Engineer: The target is a BrnT family toxin: MSHLTFDWDPRKDASNRKKHDVSFNEAKTAFTDEFGRLIADPDHSTDEDRFILLGTSIHSRLLVVCHCVRDGETIRIISARKADKQERKTYEGYRYA

The starting binder is a nanobody, numbered sequentially rather than by an antibody scheme: EVQLVESGGGLVQPGGSLRLSCVGSGRRVLIFSAGWYRQAPGQEPEFLARIGFLGGANYADSVKGRFTISRDLAKSTVYLQMDYLKPEDTAVYYCNAEVYYEADDAWGQGTQVTVSS

A model of the two together, with the target as the first chain:
Amino acid sequence: MSHLTFDWDPRKDASNRKKHDVSFNEAKTAFTDEFGRLIADPDHSTDEDRFILLGTSIHSRLLVVCHCVRDGETIRIISARKADKQERKTYEGYRYA
Amino acid sequence: EVQLVESGGGLVQPGGSLRLSCVGSGRRVLIFSAGWYRQAPGQEPEFLARIGFLGGANYADSVKGRFTISRDLAKSTVYLQMDYLKPEDTAVYYCNAEVYYEADDAWGQGTQVTVSS
């Protein structure tokens, strides 16, 4: 039946790697984190499909992954960066709780 | 609001198996992550297992090797396969999920599992 897929704009991936030192392939792996937290994107007042994943990649980096959901079947990665100190505290609070 | 509905509980003999299901109820639901917990009378809730969006799983030591969490994204369903059940596994089992488009985690109402001769 339906299978979940991931996609992204390759130009945004290249720009993100240059700007943040995070590839979207690595960002995708953060979705394997069973302790990952899903946060609504506060900057999405007119775009209800944007979300933030706060999750650990296979390279053991805690990432903030902005993404959207299309038709319940596709996750589009928009940007990704390493979490800051406050975001890490949030992640550790969720994981402990 | 999304509701989670557990099923598959019941009475089983020691050494038996059960498979619990947790299905998202409401408008089309996309479960991001989910977990199973249980609570026996007079006890604190106990974490059992959790599964991420792409299937990474973690288990409590008490059930590792006997319980398996899995999911079917197309059906918005999360499963807990419980093998080699013991009387100590008797409890109400709850699922919890982080769901897209929902601000708070969703919880099920619980399903009773009783392991008795």

How does it sit?

Analyst: In CDR1, L30 meets target V69, and F32 lies against target F31, L38 and neighbours. CDR2's F53 and L54 cover a hydrophobic patch around target F6 and F31. In CDR3, E98 reaches target R37 and L38, while Y100 and Y101 meet target F51. All structures and outcomes here are computed, not measured, and real binding may differ.

Engineer: With that as the reference, what does L30N do?

Analyst: It is predicted to bind much worse, with no reliable placement. Polar asparagine probably cannot replace leucine's hydrophobic contact with target V69.

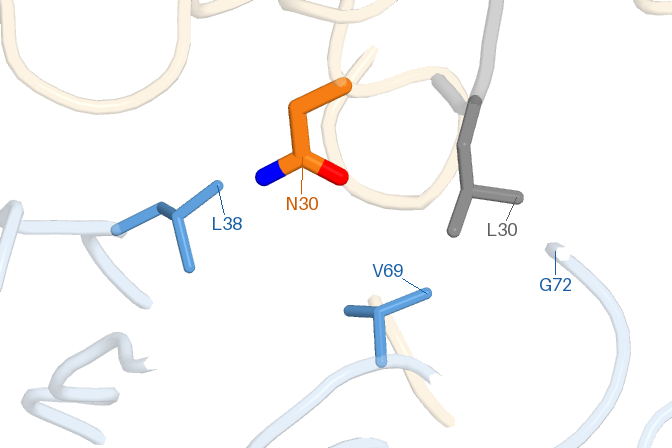
L30N overlaid on the earlier pose near target L38 and V69, with the old side chain gray, the new orange and target residues blue. In every panel, a dashed line is a polar contact in that particular model; some don't hold up in repeat predictions, and the text doesn't count them.

Engineer: And G52S with N58A, in CDR2?

Analyst: Predicted binding is improved, making this the reference. Glycine only grazed the target, whereas serine hydrogen-bonds to target T32's backbone. Alanine keeps asparagine's contact with target E34 but loses F35, and binder R28 gains a salt bridge to target D49. The new hydrogen bond may help, though neither change is isolated.

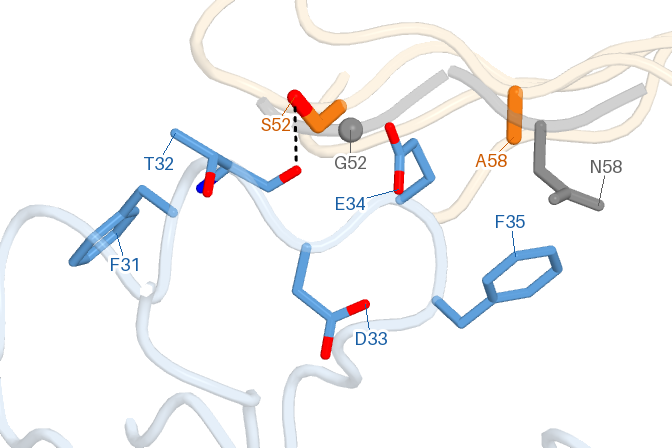
G52S and N58A beside target F31 through F35.

Engineer: What about F32H?

Analyst: The modelled interaction gets stronger, so histidine stays. It still touches target F31 and L38 but leaves target G36 and L53. A smaller, more polar ring may suit this spot, though the lost contacts don't explain the gain.

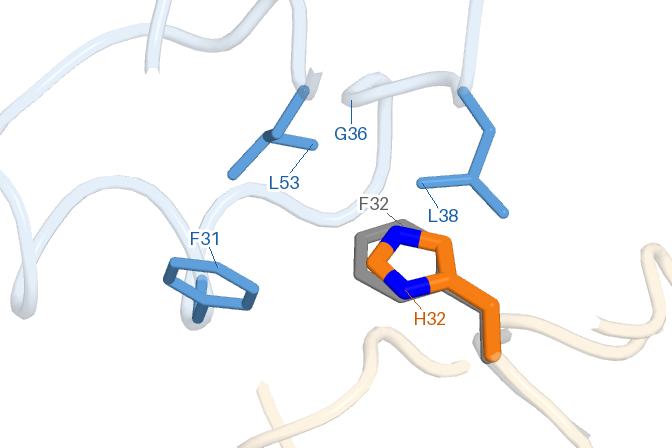
F32H with target F31, G36, L38 and L53.

Engineer: Next, R50K and F53H?

Analyst: That variant is far less likely to bind, by the model, and has no dependable pose. Arginine lay against target E34, and phenylalanine against target L4, F6, F31 and I75. Histidine may be too polar for that patch, but lysine could share the blame.

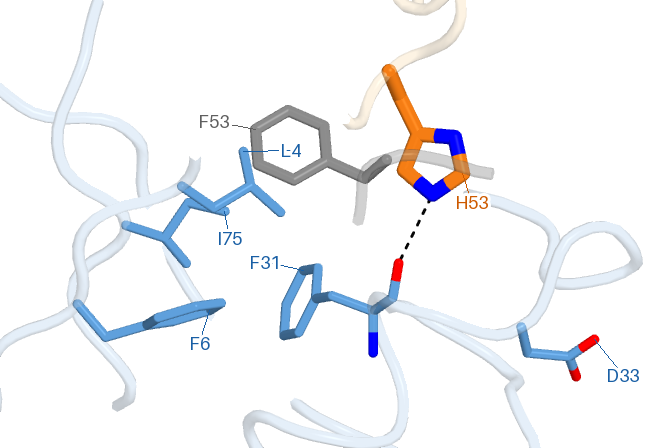
F53H among target L4, F6, F31 and I75.

Engineer: How does E98Q fare?

Analyst: Predicted binding is essentially unchanged, so the reference stands. Glutamine gives up the salt bridge to target R37, keeps the hydrogen bond to L38's backbone and adds one to G36's. Unlike glutamate, its amide can donate as well as accept, which may offset the lost charge.

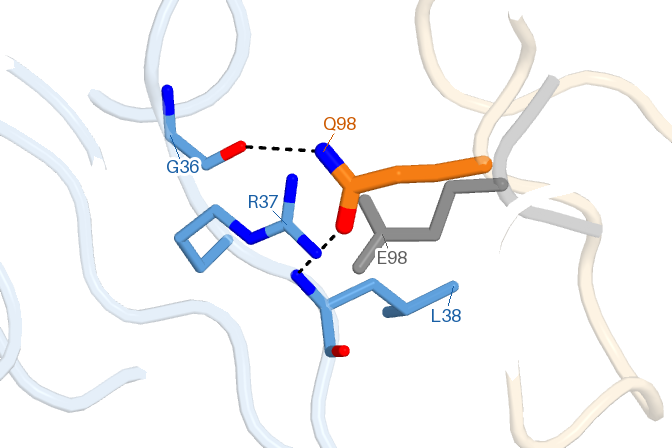
E98Q beside target G36, R37 and L38.

Engineer: What of R50H, S52P and Y100F together?

Analyst: They are predicted to weaken binding sharply, leaving the pose uncertain. Proline lacks the hydroxyl and backbone NH serine offers near target F31 and T32, phenylalanine lacks tyrosine's hydroxyl for target H67, and histidine replaces the arginine by target E34. Any could matter.

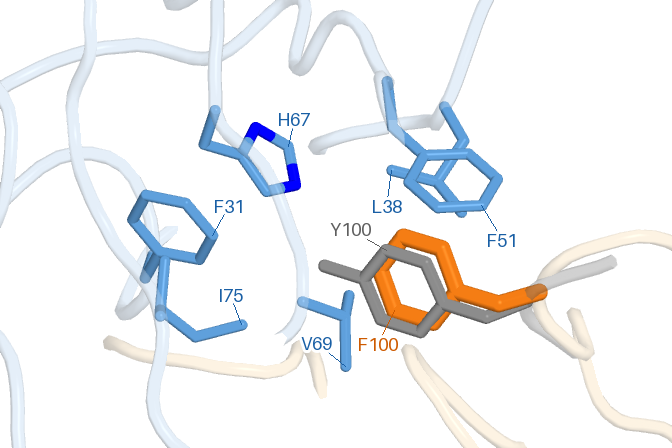
Y100F overlaid on the earlier pose near target L38, F51, H67 and V69.

Engineer: And H32K, R50Q and S52G?

Analyst: Predicted binding is greatly reduced, with no convincing pose. Lysine brings charge to where histidine met hydrophobic target F31 and L38, glycine removes serine's hydroxyl, and glutamine removes the positive charge beside target E34. Their effects can't be separated.

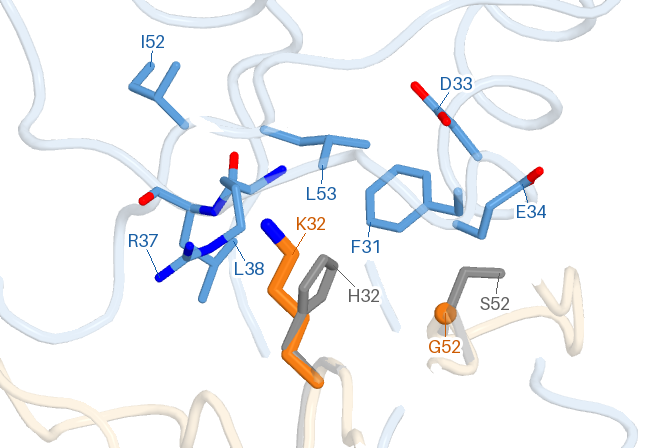
H32K and S52G overlaid on the earlier pose near target F31, E34 and L38.

Engineer: Suppose we take H32Y, L54W and G56H?

Analyst: The modelled interaction gets much weaker, and no placement is trustworthy. Every change adds bulk, so crowding is plausible: histidine and leucine already touched target F31, and glycine skimmed target T32 and E34.

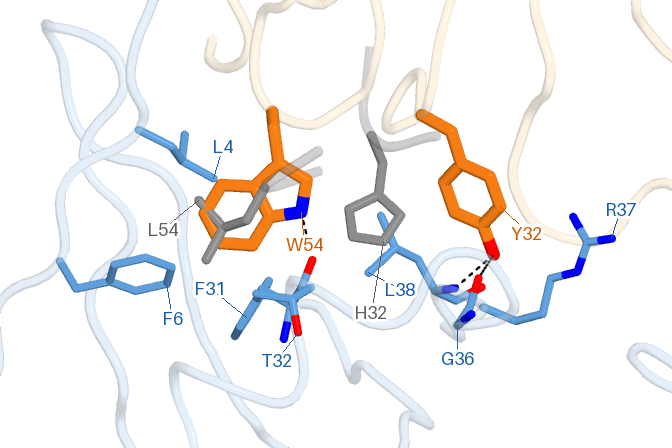
L54W and H32Y near target F6, F31, T32 and L38.

Engineer: What does L54D do alone?

Analyst: It is predicted to bind far worse, without a settled pose. Leucine rested against target F6, F31 and T32, with a backbone hydrogen bond to F31. Burying aspartate's charge against those rings is probably costly.

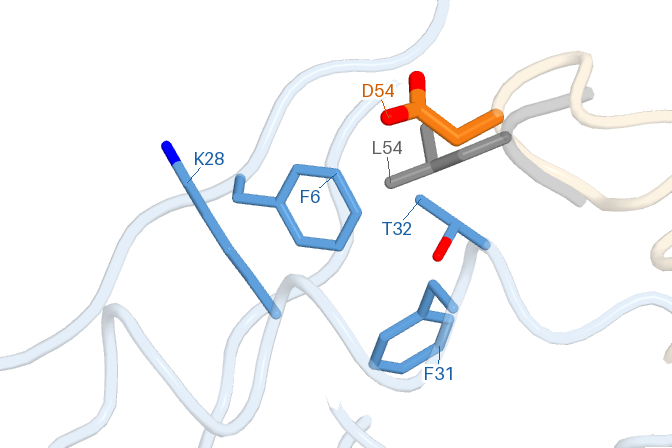
L54D with target F6, K28, F31 and T32.

Engineer: And D105Q, in CDR3?

Analyst: Predicted binding holds about level, and the change isn't kept. A salt bridge to target R37 gives way to a hydrogen bond and contact with target Y94, apparently an even trade.

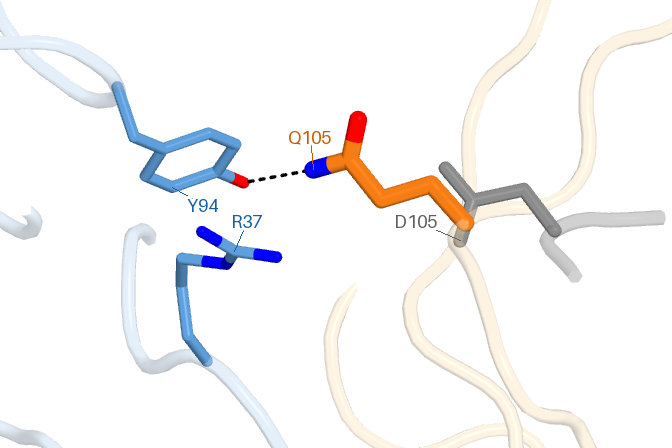
D105Q with target R37 and Y94.

Engineer: How about A57R, E98M and Y101D?

Analyst: By the model, this is much less likely to bind, and its pose is unresolved. Methionine cannot make glutamate's side-chain bonds around target R37 and L38. Aspartate replaces a ring that touched target F51 and D49, and may repel the latter. Arginine adds bulk where alanine brushed target E34. No single cause is isolated.

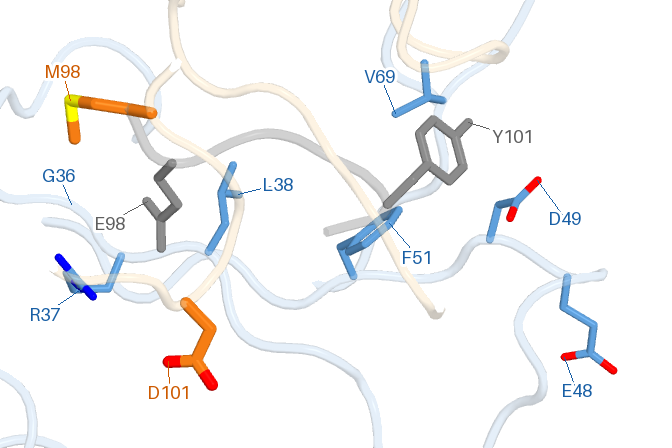
E98M and Y101D near target R37, L38, D49 and F51.

Engineer: What comes of H32N, F53L and E98Q?

Analyst: The variant is predicted to bind better and becomes the reference. Asparagine keeps target L38 but lets go of F31. Leucine keeps target L4 and F31, dropping F6 and I75. Glutamine again bonds to the target backbone at G36 and L38, and binder F47 and R50 pick up target F35. E98Q alone made little difference, so the smaller side chains may help the binder settle, separately or in combination.

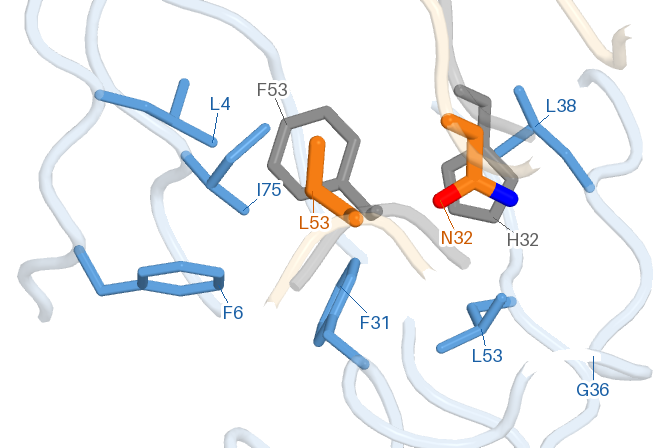
F53L and H32N near target L4, F6, F31 and L38.

Engineer: And R28H, in CDR1?

Analyst: The modelled interaction stays much the same, so arginine remains. Histidine loses the salt bridge to target D49 and finds no lasting partner, suggesting that bridge contributes little.

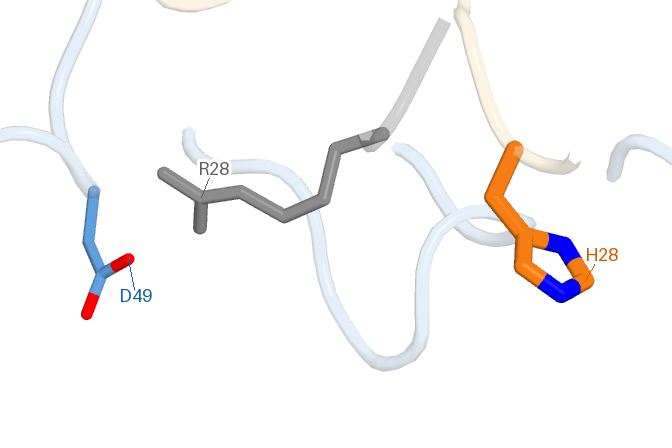
R28H beside target D49.

Engineer: What about R28S with Q98E?

Analyst: Predicted binding is sharply reduced. Serine loses target D49, while glutamate regains the salt bridge to target R37 but loses the bond to G36's backbone. Similar trades mattered little before, so the contacts don't explain the size of the drop. Glutamine may matter more alongside binder N32 and L53.

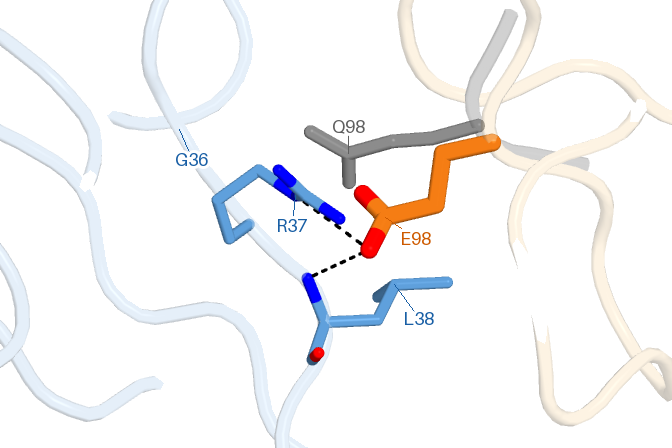
Q98E beside target G36, R37 and L38.

Engineer: Now S33K, L53F and L54M?

Analyst: This set is predicted to weaken binding greatly, with no credible pose. Long, charged lysine replaces a serine that skimmed target E34 and G36, and both leucines against target F31 change shape. Earlier references tolerated F53, so lysine or methionine seems the likelier cause.

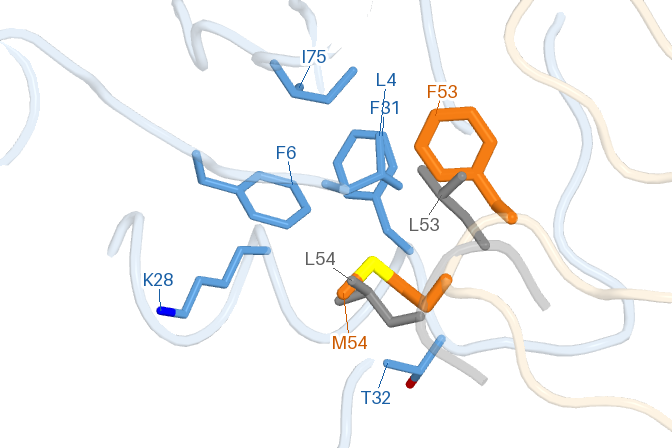
L54M and L53F near target L4, F6, F31 and T32.

Engineer: And S52T with Y101E?

Analyst: The pair is predicted to bind far worse, and its placement is uncertain. Threonine's extra methyl may crowd serine's niche along target F31 to E34. Alternatively, glutamate may be repelled by target D49 while forfeiting tyrosine's contact with F51.

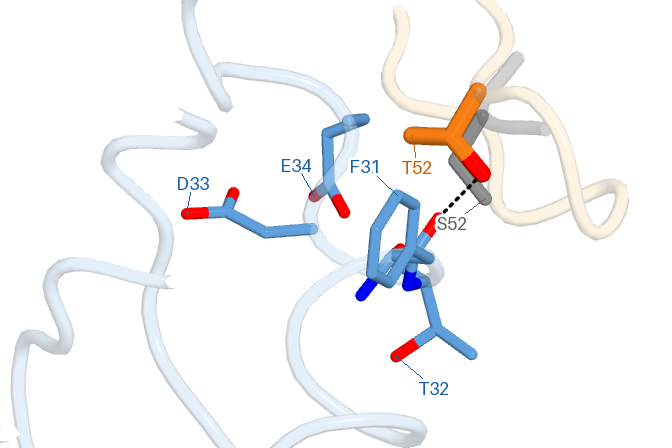
S52T beside target F31, T32, D33 and E34.

Engineer: What do V99I, A103K and D104E do?

Analyst: Predicted binding barely moves, and the reference stays. Isoleucine, like valine, only grazes target L38. The other two CDR3 positions make no persistent target contact before or after, which probably explains the tolerance.

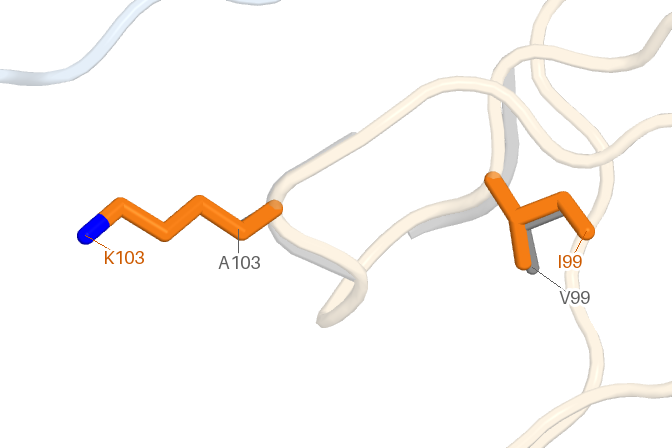
V99I and A103K, with no target residue close enough to draw.

Engineer: And R28Y, S52L and Q98E?

Analyst: The modelled interaction gets far weaker, with no reliable pose. Tyrosine cannot form a salt bridge with target D49, leucine puts bulk where serine bonded to the target backbone, and glutamate cannot donate a side-chain hydrogen bond to target G36. Each could contribute.

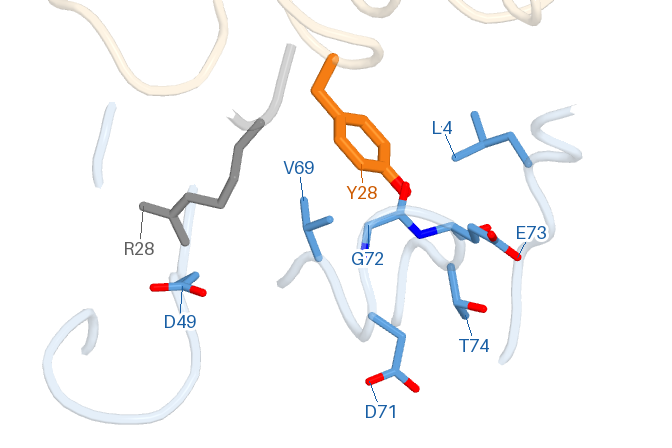
R28Y overlaid on the earlier pose near target D49, V69 and D71.

Engineer: Which design is best overall?

Analyst: The one carrying F32N, G52S, F53L, N58A and E98Q. It is predicted to bind far better than the start, with moderate confidence in the interface: EVQLVESGGGLVQPGGSLRLSCVGSGRRVLINSAGWYRQAPGQEPEFLARISLLGGAAYADSVKGRFTISRDLAKSTVYLQMDYLKPEDTAVYYCNAQVYYEADDAWGQGTQVTVSS

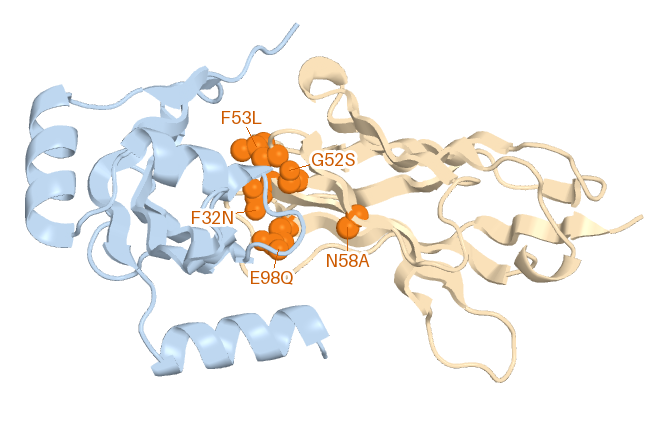
The final complex, target pale blue and binder pale orange, with side chains that differ from the start as orange spheres.

Engineer: So what does this target want from a binder?

Analyst: The predictions most clearly favor hydrophobic side chains at binder 30, against target V69, and 54, against target F6 and F31. On evidence mostly from combined changes, they also favor leucine at 53, a modest polar residue at 32, serine at 52 and glutamine at 98, the last two bonding to the target's backbone. Binder R50 by target E34, and Y100 and Y101 by target F51, seem worth keeping, though none is changed alone. The salt bridges from binder 28 and 105 each look dispensable, and 99, 103 and 104 appear tolerant. The predictions argue against asparagine at 30 and aspartate at 54 and, more tentatively, against extra bulk in CDR2 or acidic side chains at 101 near target D49.